Mutating a minibinder against an HTH TetR-type protein

The chemical problem at this site was how to cover a mostly helical surface where aliphatic and aromatic side chains lie beside charged and polar ones. Burying nonpolar surface is generally favorable, but a polar group that gives up its water needs a new partner. The target was an HTH TetR-type domain-containing protein, and the binder was a helical minibinder of 67 residues.

Target sequence: MRADAKKNYEQLLAVARHVVTEQGADASLRDVARKAGVGLGTLYRHFPTREALLEALLRTKFDESAQRASELETWDNAGNALVTWLREAIAMTHTYRGAIAPMVAAIVDEGSALHASCVSLRAAGTRLLVRAQADGVARGDMDGNDLFALISALAWLADQPPLVPRADHLFHVISSAILTDRQEPAIP

Starting binder: SEEELKKKMEKLKELLKFYKENEKNLSESSFFFLFMKVFDYYQLFKDNPELKEEFKKEVKKFLKEIQ

Structure prediction before any mutation:
């Protein structure tokens, strides 16, 4: 990719992220091109469809969360690293209804970049959990699948209007349940 | 066991049916949960060729139904 084309791609993604955040998955590709200062043909060269644009945005969110987990692996306190990442990962779950189809399709498309990003995200979060378990500060009877189920559950709670005022409290209850000073017996 | 895997395939079908039938009433984070659960089922079935193909068939059917 030429340097000018790479700059256009990065600009398009930054503008698209803003537009989709404000307008949702129905965001206009024409509006993205206009606000980015590029022609519609240039936009289509990078993102042939709305689904391709949404996929790129989702991949970026997953990669950023995975990169953040790698940064947090350098923290001395593995428990704090895990809880910090958990809060950020819950915030990352904000997705667009029109993006569900490409997300689910990526699961069966093993060669796609989004599939690779999904694998990397789950591996990264799991490493933080395993590290905290190895240090004796997280319960030993859960795995990465459990962690991501809890991320999903907490994100769901934060979307329920009657529960929104309780979201921070419920996060603390769940994160406290994950963390422990005691060594738990190894039970399957 | 093969019987336990078949039960999990039926649970996947039930999950997908629930989301199809409730699509308009579910929040964005509910669909993130769907995505995570479908990925869990992929991990479970990916090394069994017959179940992997049935998994792909059910997911593709779901994708057509929610268009």
């Amino acid at each position: 990719m030429r340097a000018d084309a790479k700059k256009n791609y990065e600009q398009l993604l930054a503008v698209a992220r803003h537009v989709v955040t404000e307008q949702g998955a129905d965001a206009s590709l024409r509006d993205v091109a206009r606000k980015a200062g590029v022609g519609l043909g240039t936009l289509y060269r990078h993102f042939p469809t709305r689904e391709a644009l949404l996929e790129a945005l989702l991949r970026t969110k997953f990669d950023e969360s995975a990169q953040r987990a790698s940064e947090l692996e350098t923290w001395d306190n593995a428990g704090n690293a895990l809880v910090t990442w958990l809060r950020e990962a819950i915030a990352m779950t904000h997705t667009y209804r029109g993006a569900i189809a490409p997300m689910v399709a990526a699961i069966v498309d093993e060669g796609s970049a989004l599939h690779a990003s999904c694998v990397s995200l789950r591996a990264a979060g799991t490493r933080l959990l395993v590290r905290a378990q190895a240090d004796g500060v997280a319960r030993g009877d859960m795995d990465g699948n459990d962690l991501f189920a809890l991320i999903s559950a907490l994100a769901w709670l934060a979307d329920q209007p009657p529960l929104v005022p309780r979201a921070d409290h419920l996060f603390h209850v769940i994160s406290s349940a994950i963390l422990t000073d005691r060594q738990e017996p190894a039970i399957p | 066991s093969e019987e336990e895997l078949k039960k999990k395939m039926e649970k996947l079908k039930e999950l997908l049916k629930f989301y199809k039938e409730n699509e308009k009433n579910l929040s964005e984070s509910s669909f993130f949960f769907l995505f995570m659960k479908v990925f869990d089922y992929y991990q479970l079935f990916k090394d069994n060729p017959e179940l992997k193909e049935e998994f792909k068939k059910e997911v593709k059917k779901f994708l057509k139904e929610i268009q």

All structures and binding outcomes here were computed, and none was measured in the lab. Each trial made one mutation in the running best, which at first was the starting binder.

Trial 1. Relative to the running best, Phe39 to Trp strengthened the predicted association with the target. From the binder's second helix, Phe39 had rested against target residues Ile107, Cys118, Val119 and Arg122. Trp kept all of these and also reached the target's His115, so the larger ring may have covered this patch more fully. The mutation was carried forward.

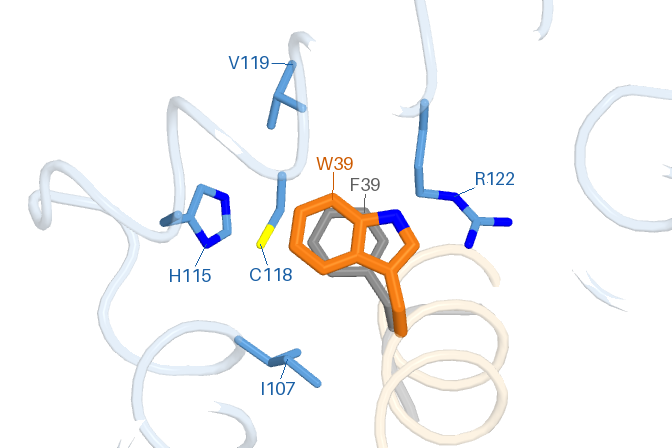
Phe39 to Trp, with the old side chain in gray, the new one in orange, and target residues Ile107, His115, Cys118, Val119 and Arg122 in blue. Only one of the repeated predictions is pictured each time, with dashes for its possible hydrogen bonds; the text goes by what most predictions agree on, which may be fewer bonds.

Trial 2. Met36 to Lys was computed to be negative for binding compared with the running best. Met36, also in the second helix, had touched the target's Arg122, Phe148 and Ala149, whereas Lys retained only Ala149. A positive charge near Arg122 was probably unwelcome, and the contact with the Phe148 ring went unreplaced. Met36 stayed.

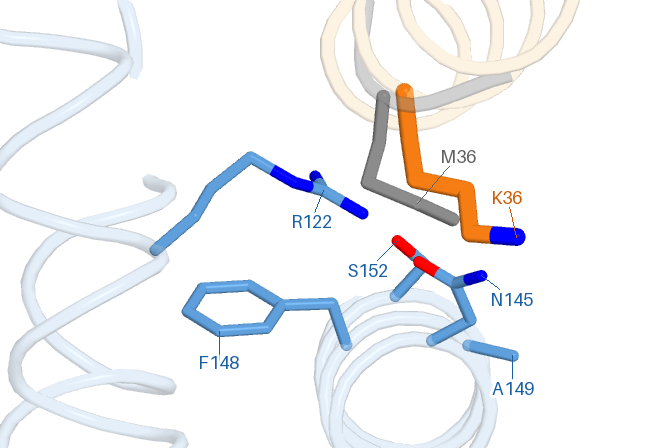
Met36 to Lys, shown with target residues Arg122, Asn145, Phe148, Ala149 and Ser152.

Trial 3. With Phe32 to Ile, predicted binding moved upward. Phe32, in the second helix, had lain against the target's Thr93 and Ser152. Ile kept Ser152 and exchanged Thr93 for Ile100 and Met103, which suggests that a smaller, branched side chain fitted these nonpolar neighbors better. The change also spread. Binder Glu28 and Ser30 gained hydrogen bonds to the target's Gly98 backbone and Trp156, respectively, and binder Lys60 met target Val108. Binder Ser29 and Phe35 lost touch with target Ala155 and Phe62. Ile32 joined Trp39 in the running best.

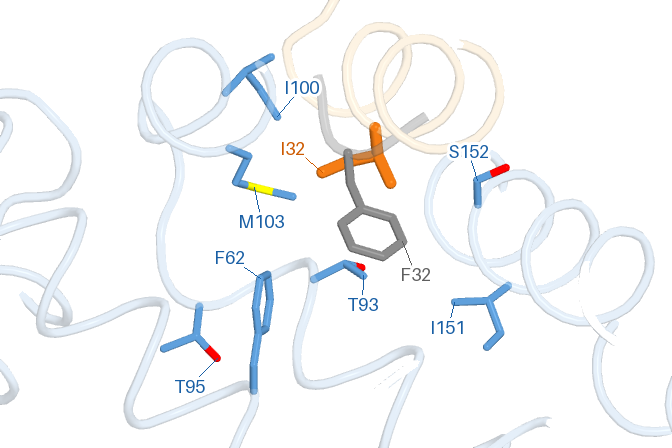
Phe32 to Ile, shown with target residues including Thr93, Ile100, Met103 and Ser152.

Trial 4. Predicted binding by the Tyr42 to Gln variant trailed that of the running best by a wide margin. Tyr42, farther along the second helix, had leaned on the target's Ile107, Glu110 and His115 while hydrogen bonding to Glu110. Gln instead formed hydrogen bonds to His115 and the backbone of Ile107 and Val108. Binder Phe55 and Lys56 also lost their contacts with target Ile107 and Val108. The new hydrogen bonds apparently could not replace the ring and its bond to Glu110, and Tyr42 was kept.

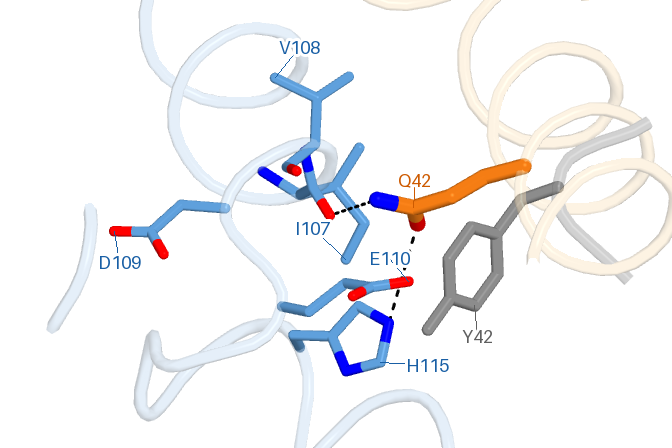
Tyr42 to Gln, shown with target residues Ile107, Val108, Asp109, Glu110 and His115.

Trial 5. The modelled outcome of Tyr42 to Ile for engagement of the target was a large loss. Ile touched the same target residues as Tyr, plus Val108, but its side chain could not hydrogen bond to Glu110. Elsewhere, binder Asp40 lost its salt bridge to target Arg122 and binder Met36 left target Phe148, although binder Ser27 and Phe33 gained contacts. Nonpolar contact alone seemed insufficient at position 42, so Tyr again stayed.

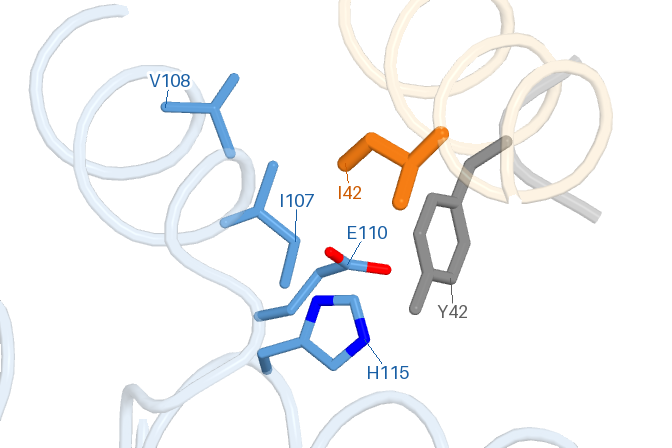
Tyr42 to Ile, shown with target residues Ile107, Val108, Glu110 and His115.

Trial 6. In this binder, Trp39 to Phe did not appreciably alter predicted binding. The reversal gave up the target's His115 and kept Ile107, Cys118, Val119 and Arg122. Meanwhile, binder Ile32 touched target Thr93, and the backbone of binder Met36 hydrogen bonded to target Arg122. This qualified the first trial: with Ile32 present, either ring served, perhaps because those other contacts compensated. Trp39 remained in the running best.

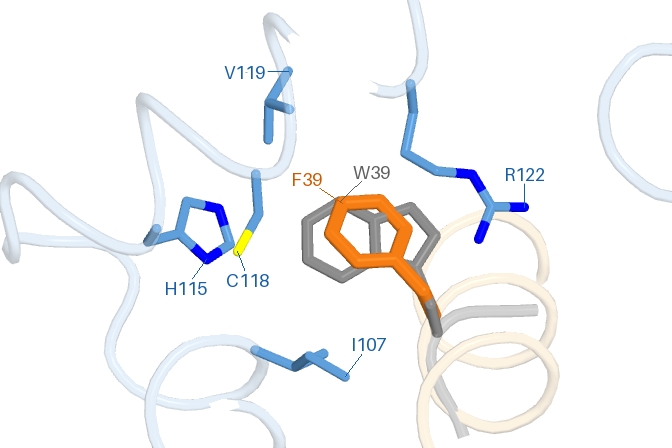
Trp39 to Phe, shown with target residues Ile107, His115, Cys118, Val119 and Arg122.

Trial 7. Val38 to Tyr greatly weakened the predicted association relative to the running best. Val38, in the second helix, had sat against the target's Ile107, but Tyr found no consistent partner on the target. Binder Ile32, Tyr42 and Phe55 also lost their respective contacts with target Ser152, His115 and Ile107. The ring was probably too bulky for this spot and disturbed the surrounding fit. Val38 was retained.

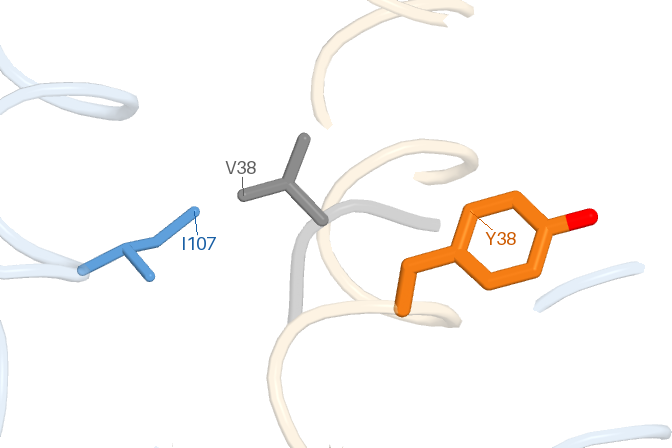
Val38 to Tyr, shown with target residue Ile107.

Trial 8. Against the running best, Met36 to Asn came out positive for computed binding. By this stage, Met36 touched only the target's Phe148. Asn preserved that contact and added hydrogen bonds to target Arg122 and Ser152, while binder Ile32 gained target Thr93 and Thr95. Taken with the Lys result, this suggested that polarity suited the position when it came as a short, neutral group able to pair with its neighbors. Asn36 was carried forward alongside Ile32 and Trp39.

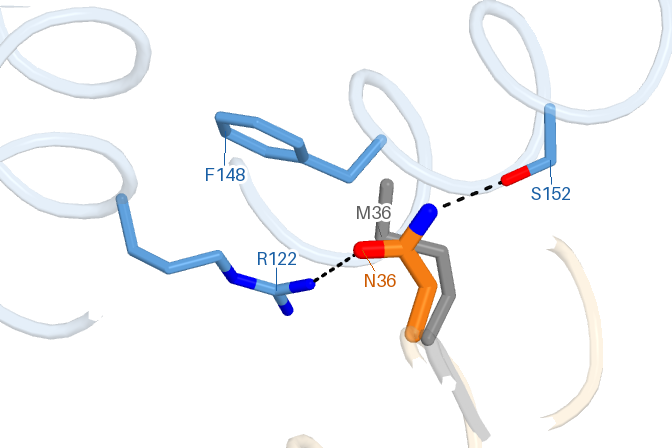
Met36 to Asn, shown with target residues Arg122, Phe148 and Ser152.

Trial 9. Lys60 to Asn moved predicted binding in neither direction. Lys60, in the binder's third helix, had rested on the target's Val108, which the shorter Asn only grazed. Binder Ile32 also lost target Ile100. The Lys contact appeared dispensable, perhaps because binder Phe55, Lys56 and Val59 also covered Val108. The running best kept Lys60.

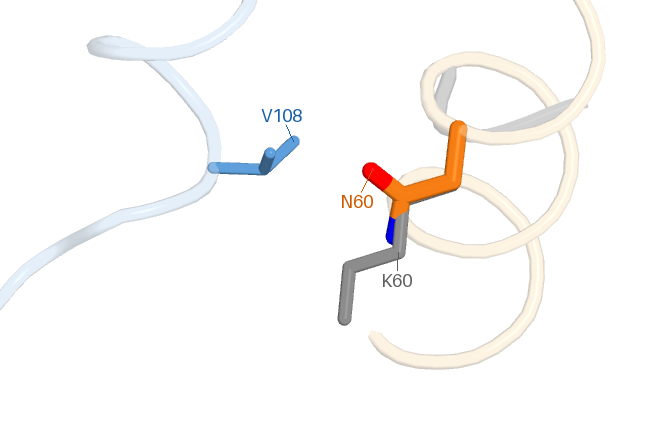
Lys60 to Asn, shown with target residue Val108.

Trial 10. Modelled binding by the Val59 to Glu variant fell far behind that of the running best. Val59, in the third helix, had made a nonpolar contact with the target's Val108. Glu touched both Val104 and Val108, but neither could pair with a carboxylate, so the likely cost was stripping water from a charge. Binder Lys56 also lost its salt bridge to target Glu110, and binder Tyr42 shifted from target His115 to Val108. Val59 stayed.

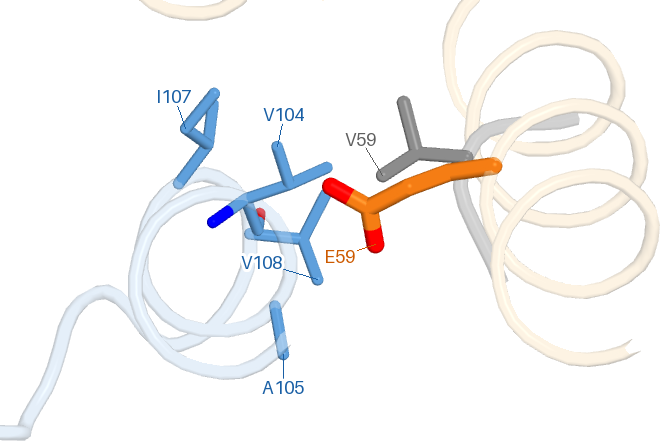
Val59 to Glu, shown with target residues Val104, Ala105, Ile107 and Val108.

Trial 11. For Phe31 to Ile, the predicted result was a loss of engagement with the target. Phe31, near the start of the second helix, had lain on the target's Ile100. Ile kept that contact and added Thr95, but binder Ile32 and Phe35 lost target Ile100 and Val104. Despite some new contacts nearby, the Phe ring may have been better at seating these neighbors. It was retained.

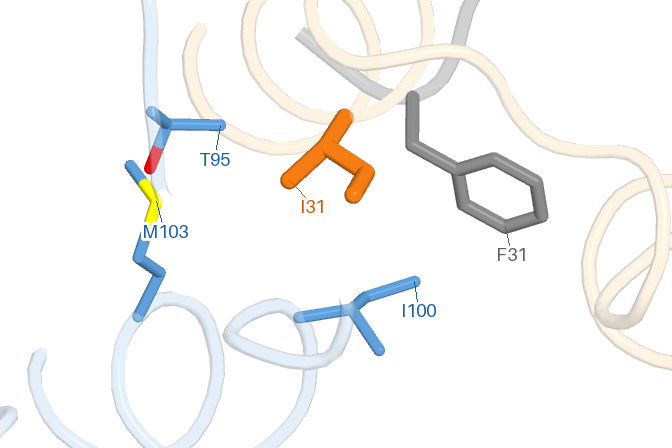
Phe31 to Ile, shown with target residues Thr95, Ile100 and Met103.

Trial 12. Asp40 to Thr left this binder's predicted binding essentially unchanged. Asp40, in the second helix, had formed a salt bridge with the target's Arg122 and touched Asn145. Thr gave up the salt bridge and hydrogen bonded to Asn145 while staying against it. Either the exchange was even or the salt bridge contributed little. Asp40 stayed.

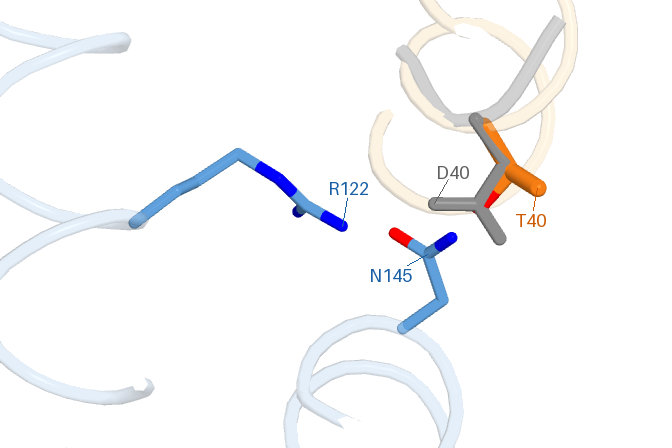
Asp40 to Thr, shown with target residues Arg122 and Asn145.

Trial 13. Relative to the running best, Ser27 to Asp did not alter the modelled association. Ser27, in the loop before the second helix, had only brushed the target's Trp156. Asp formed a hydrogen bond to target Gln160, while binder Ile32 lost target Thr95 and Ile100. The new bond may have been offset by those losses, or worth little in competition with water. Ser27 was kept.

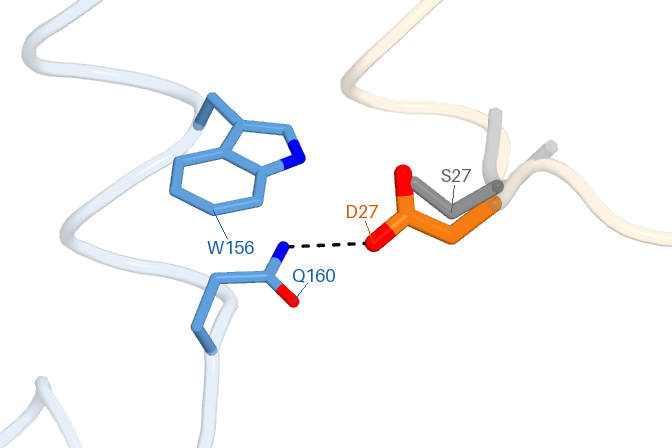
Ser27 to Asp, shown with target residues Trp156 and Gln160.

Trial 14. Phe35 to Tyr was computed to be flat for binding. Phe35, in the second helix, had nestled among the target's Met103, Val104, Ile107 and Cys118. Tyr kept all but Cys118, and its hydroxyl gained no hydrogen bond to the target. The ring common to both probably did the useful work. Phe35 remained.

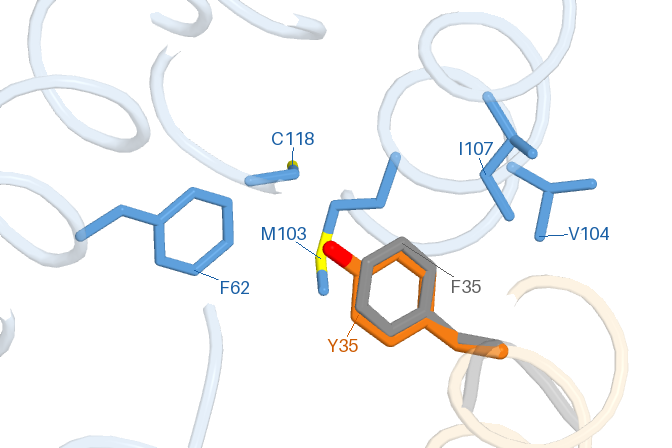
Phe35 to Tyr, shown with target residues Phe62, Met103, Val104, Ile107 and Cys118.

Trial 15. With Asp40 to Gln, predicted binding showed no clear movement. Gln touched the target's Asn145 but formed neither the Arg122 salt bridge nor the hydrogen bond that Thr had made. Binder Phe33 gained target Ala153 and Trp156, and binder Ile32 lost target Thr95. With both neutral replacements tolerated, the salt bridge looked optional, though Asp40 stayed in the running best.

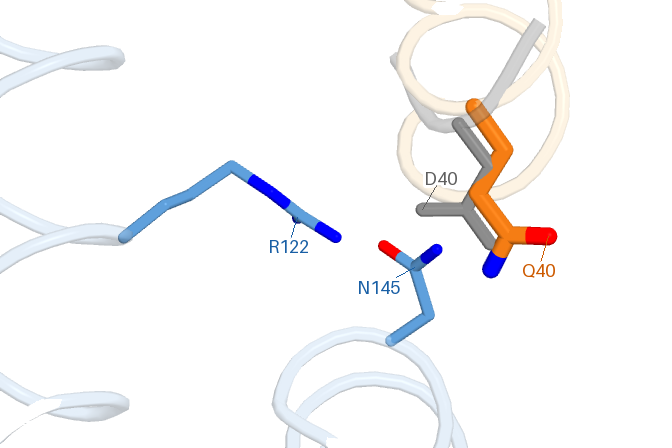
Asp40 to Gln, shown with target residues Arg122 and Asn145.

Trial 16. Computed binding by the Phe31 to Pro variant trailed that of the running best. Pro touched the target's Arg97 and Ala99 as well as Ile100, and binder Ser27 and Glu28 gained hydrogen bonds to the target. As with Ile at this position, however, binder Ile32 lost target Ile100 and binder Phe35 lost target Val104. The repeated pattern pointed to the missing ring, although Pro's backbone constraints may also have mattered. Phe31 was kept.

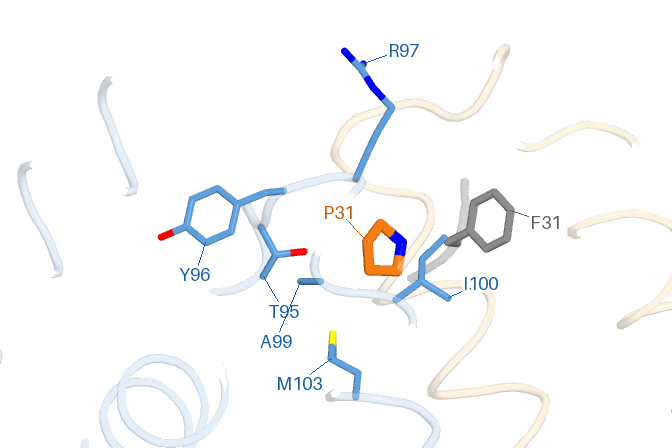
Phe31 to Pro, shown with target residues including Arg97, Ala99 and Ile100.

Trial 17. The predicted outcome of Lys52 to Arg was no real change in engagement. Lys52, in the third helix, had formed a salt bridge with the target's Glu110, and Arg did the same. Either long, positive side chain seemed able to supply the pairing. Lys52 stayed.

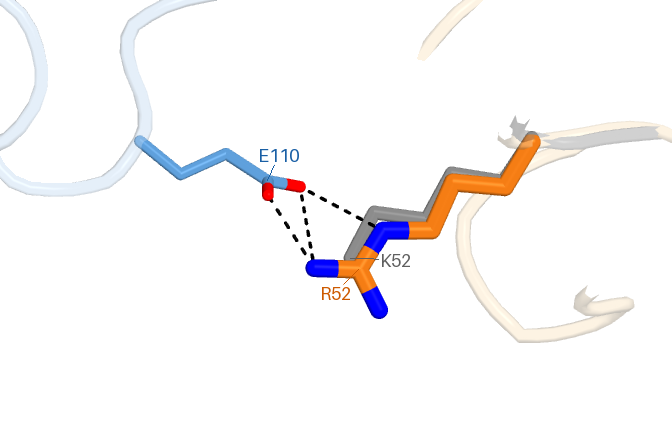
Lys52 to Arg, shown with target residue Glu110.

Trial 18. In this binder, Tyr42 to Asn reduced predicted binding. Asn preserved Tyr's contact with target Ile107 and its hydrogen bond to Glu110, but no longer lay against Glu110 or His115. Binder Phe35 also lost target Val104. The drop was smaller than with Gln or Ile, which both lacked the Glu110 bond, although those were tried before Asn36 was present. Together, the variants suggested that both the ring and the hydrogen bond mattered. Tyr42 was retained.

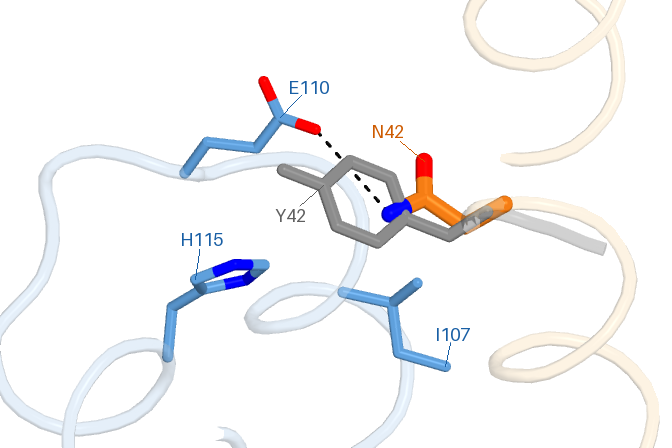
Tyr42 to Asn, shown with target residues Ile107, Glu110 and His115.

The best design overall was the one from trial 8, carrying Phe32 to Ile, Met36 to Asn and Phe39 to Trp. Its predicted binding was far better than that of the starting binder, and its interface was modelled with confidence.

Final binder: SEEELKKKMEKLKELLKFYKENEKNLSESSFIFLFNKVWDYYQLFKDNPELKEEFKKEVKKFLKEIQ

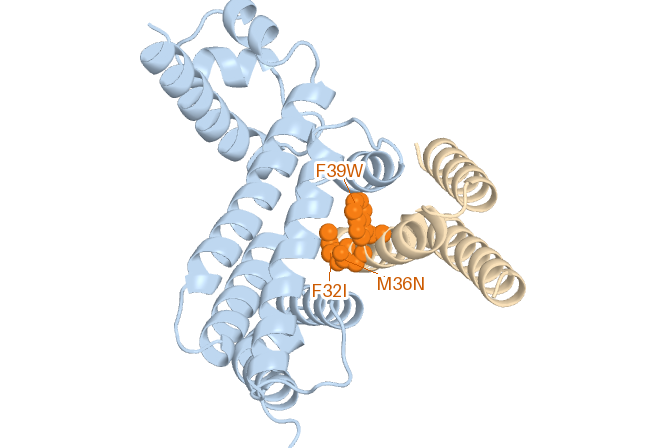
The final complex, with the target in pale blue, the binder in pale orange, and side chains that differ from the start as orange spheres.

The predictions favored a binder whose second and third helices covered the target's nonpolar stretch from Ile100 to Val108. On the binder, that meant Phe at 31, Ile rather than Phe at 32, and small nonpolar side chains at 38 and 59. Aromatic rings served at 35 (Phe or Tyr) and 39 (Trp, or Phe once Ile32 was present). Binder Phe55 and Leu63 also touched this stretch but were never varied.

Among the polar contacts, the predictions favored Tyr at binder position 42, with its ring against target Ile107 and His115 and its hydroxyl paired with Glu110. They also favored a short, neutral amide at 36, between target Arg122 and Ser152. Binder positions 27, 40, 52 and 60 tolerated the polar replacements tried. The changes to avoid, by these predictions, were a bulky ring at 38, a negative charge at 59, a positive charge at 36, and removal of the ring at 31 or 42, even when the replacement touched more of the target.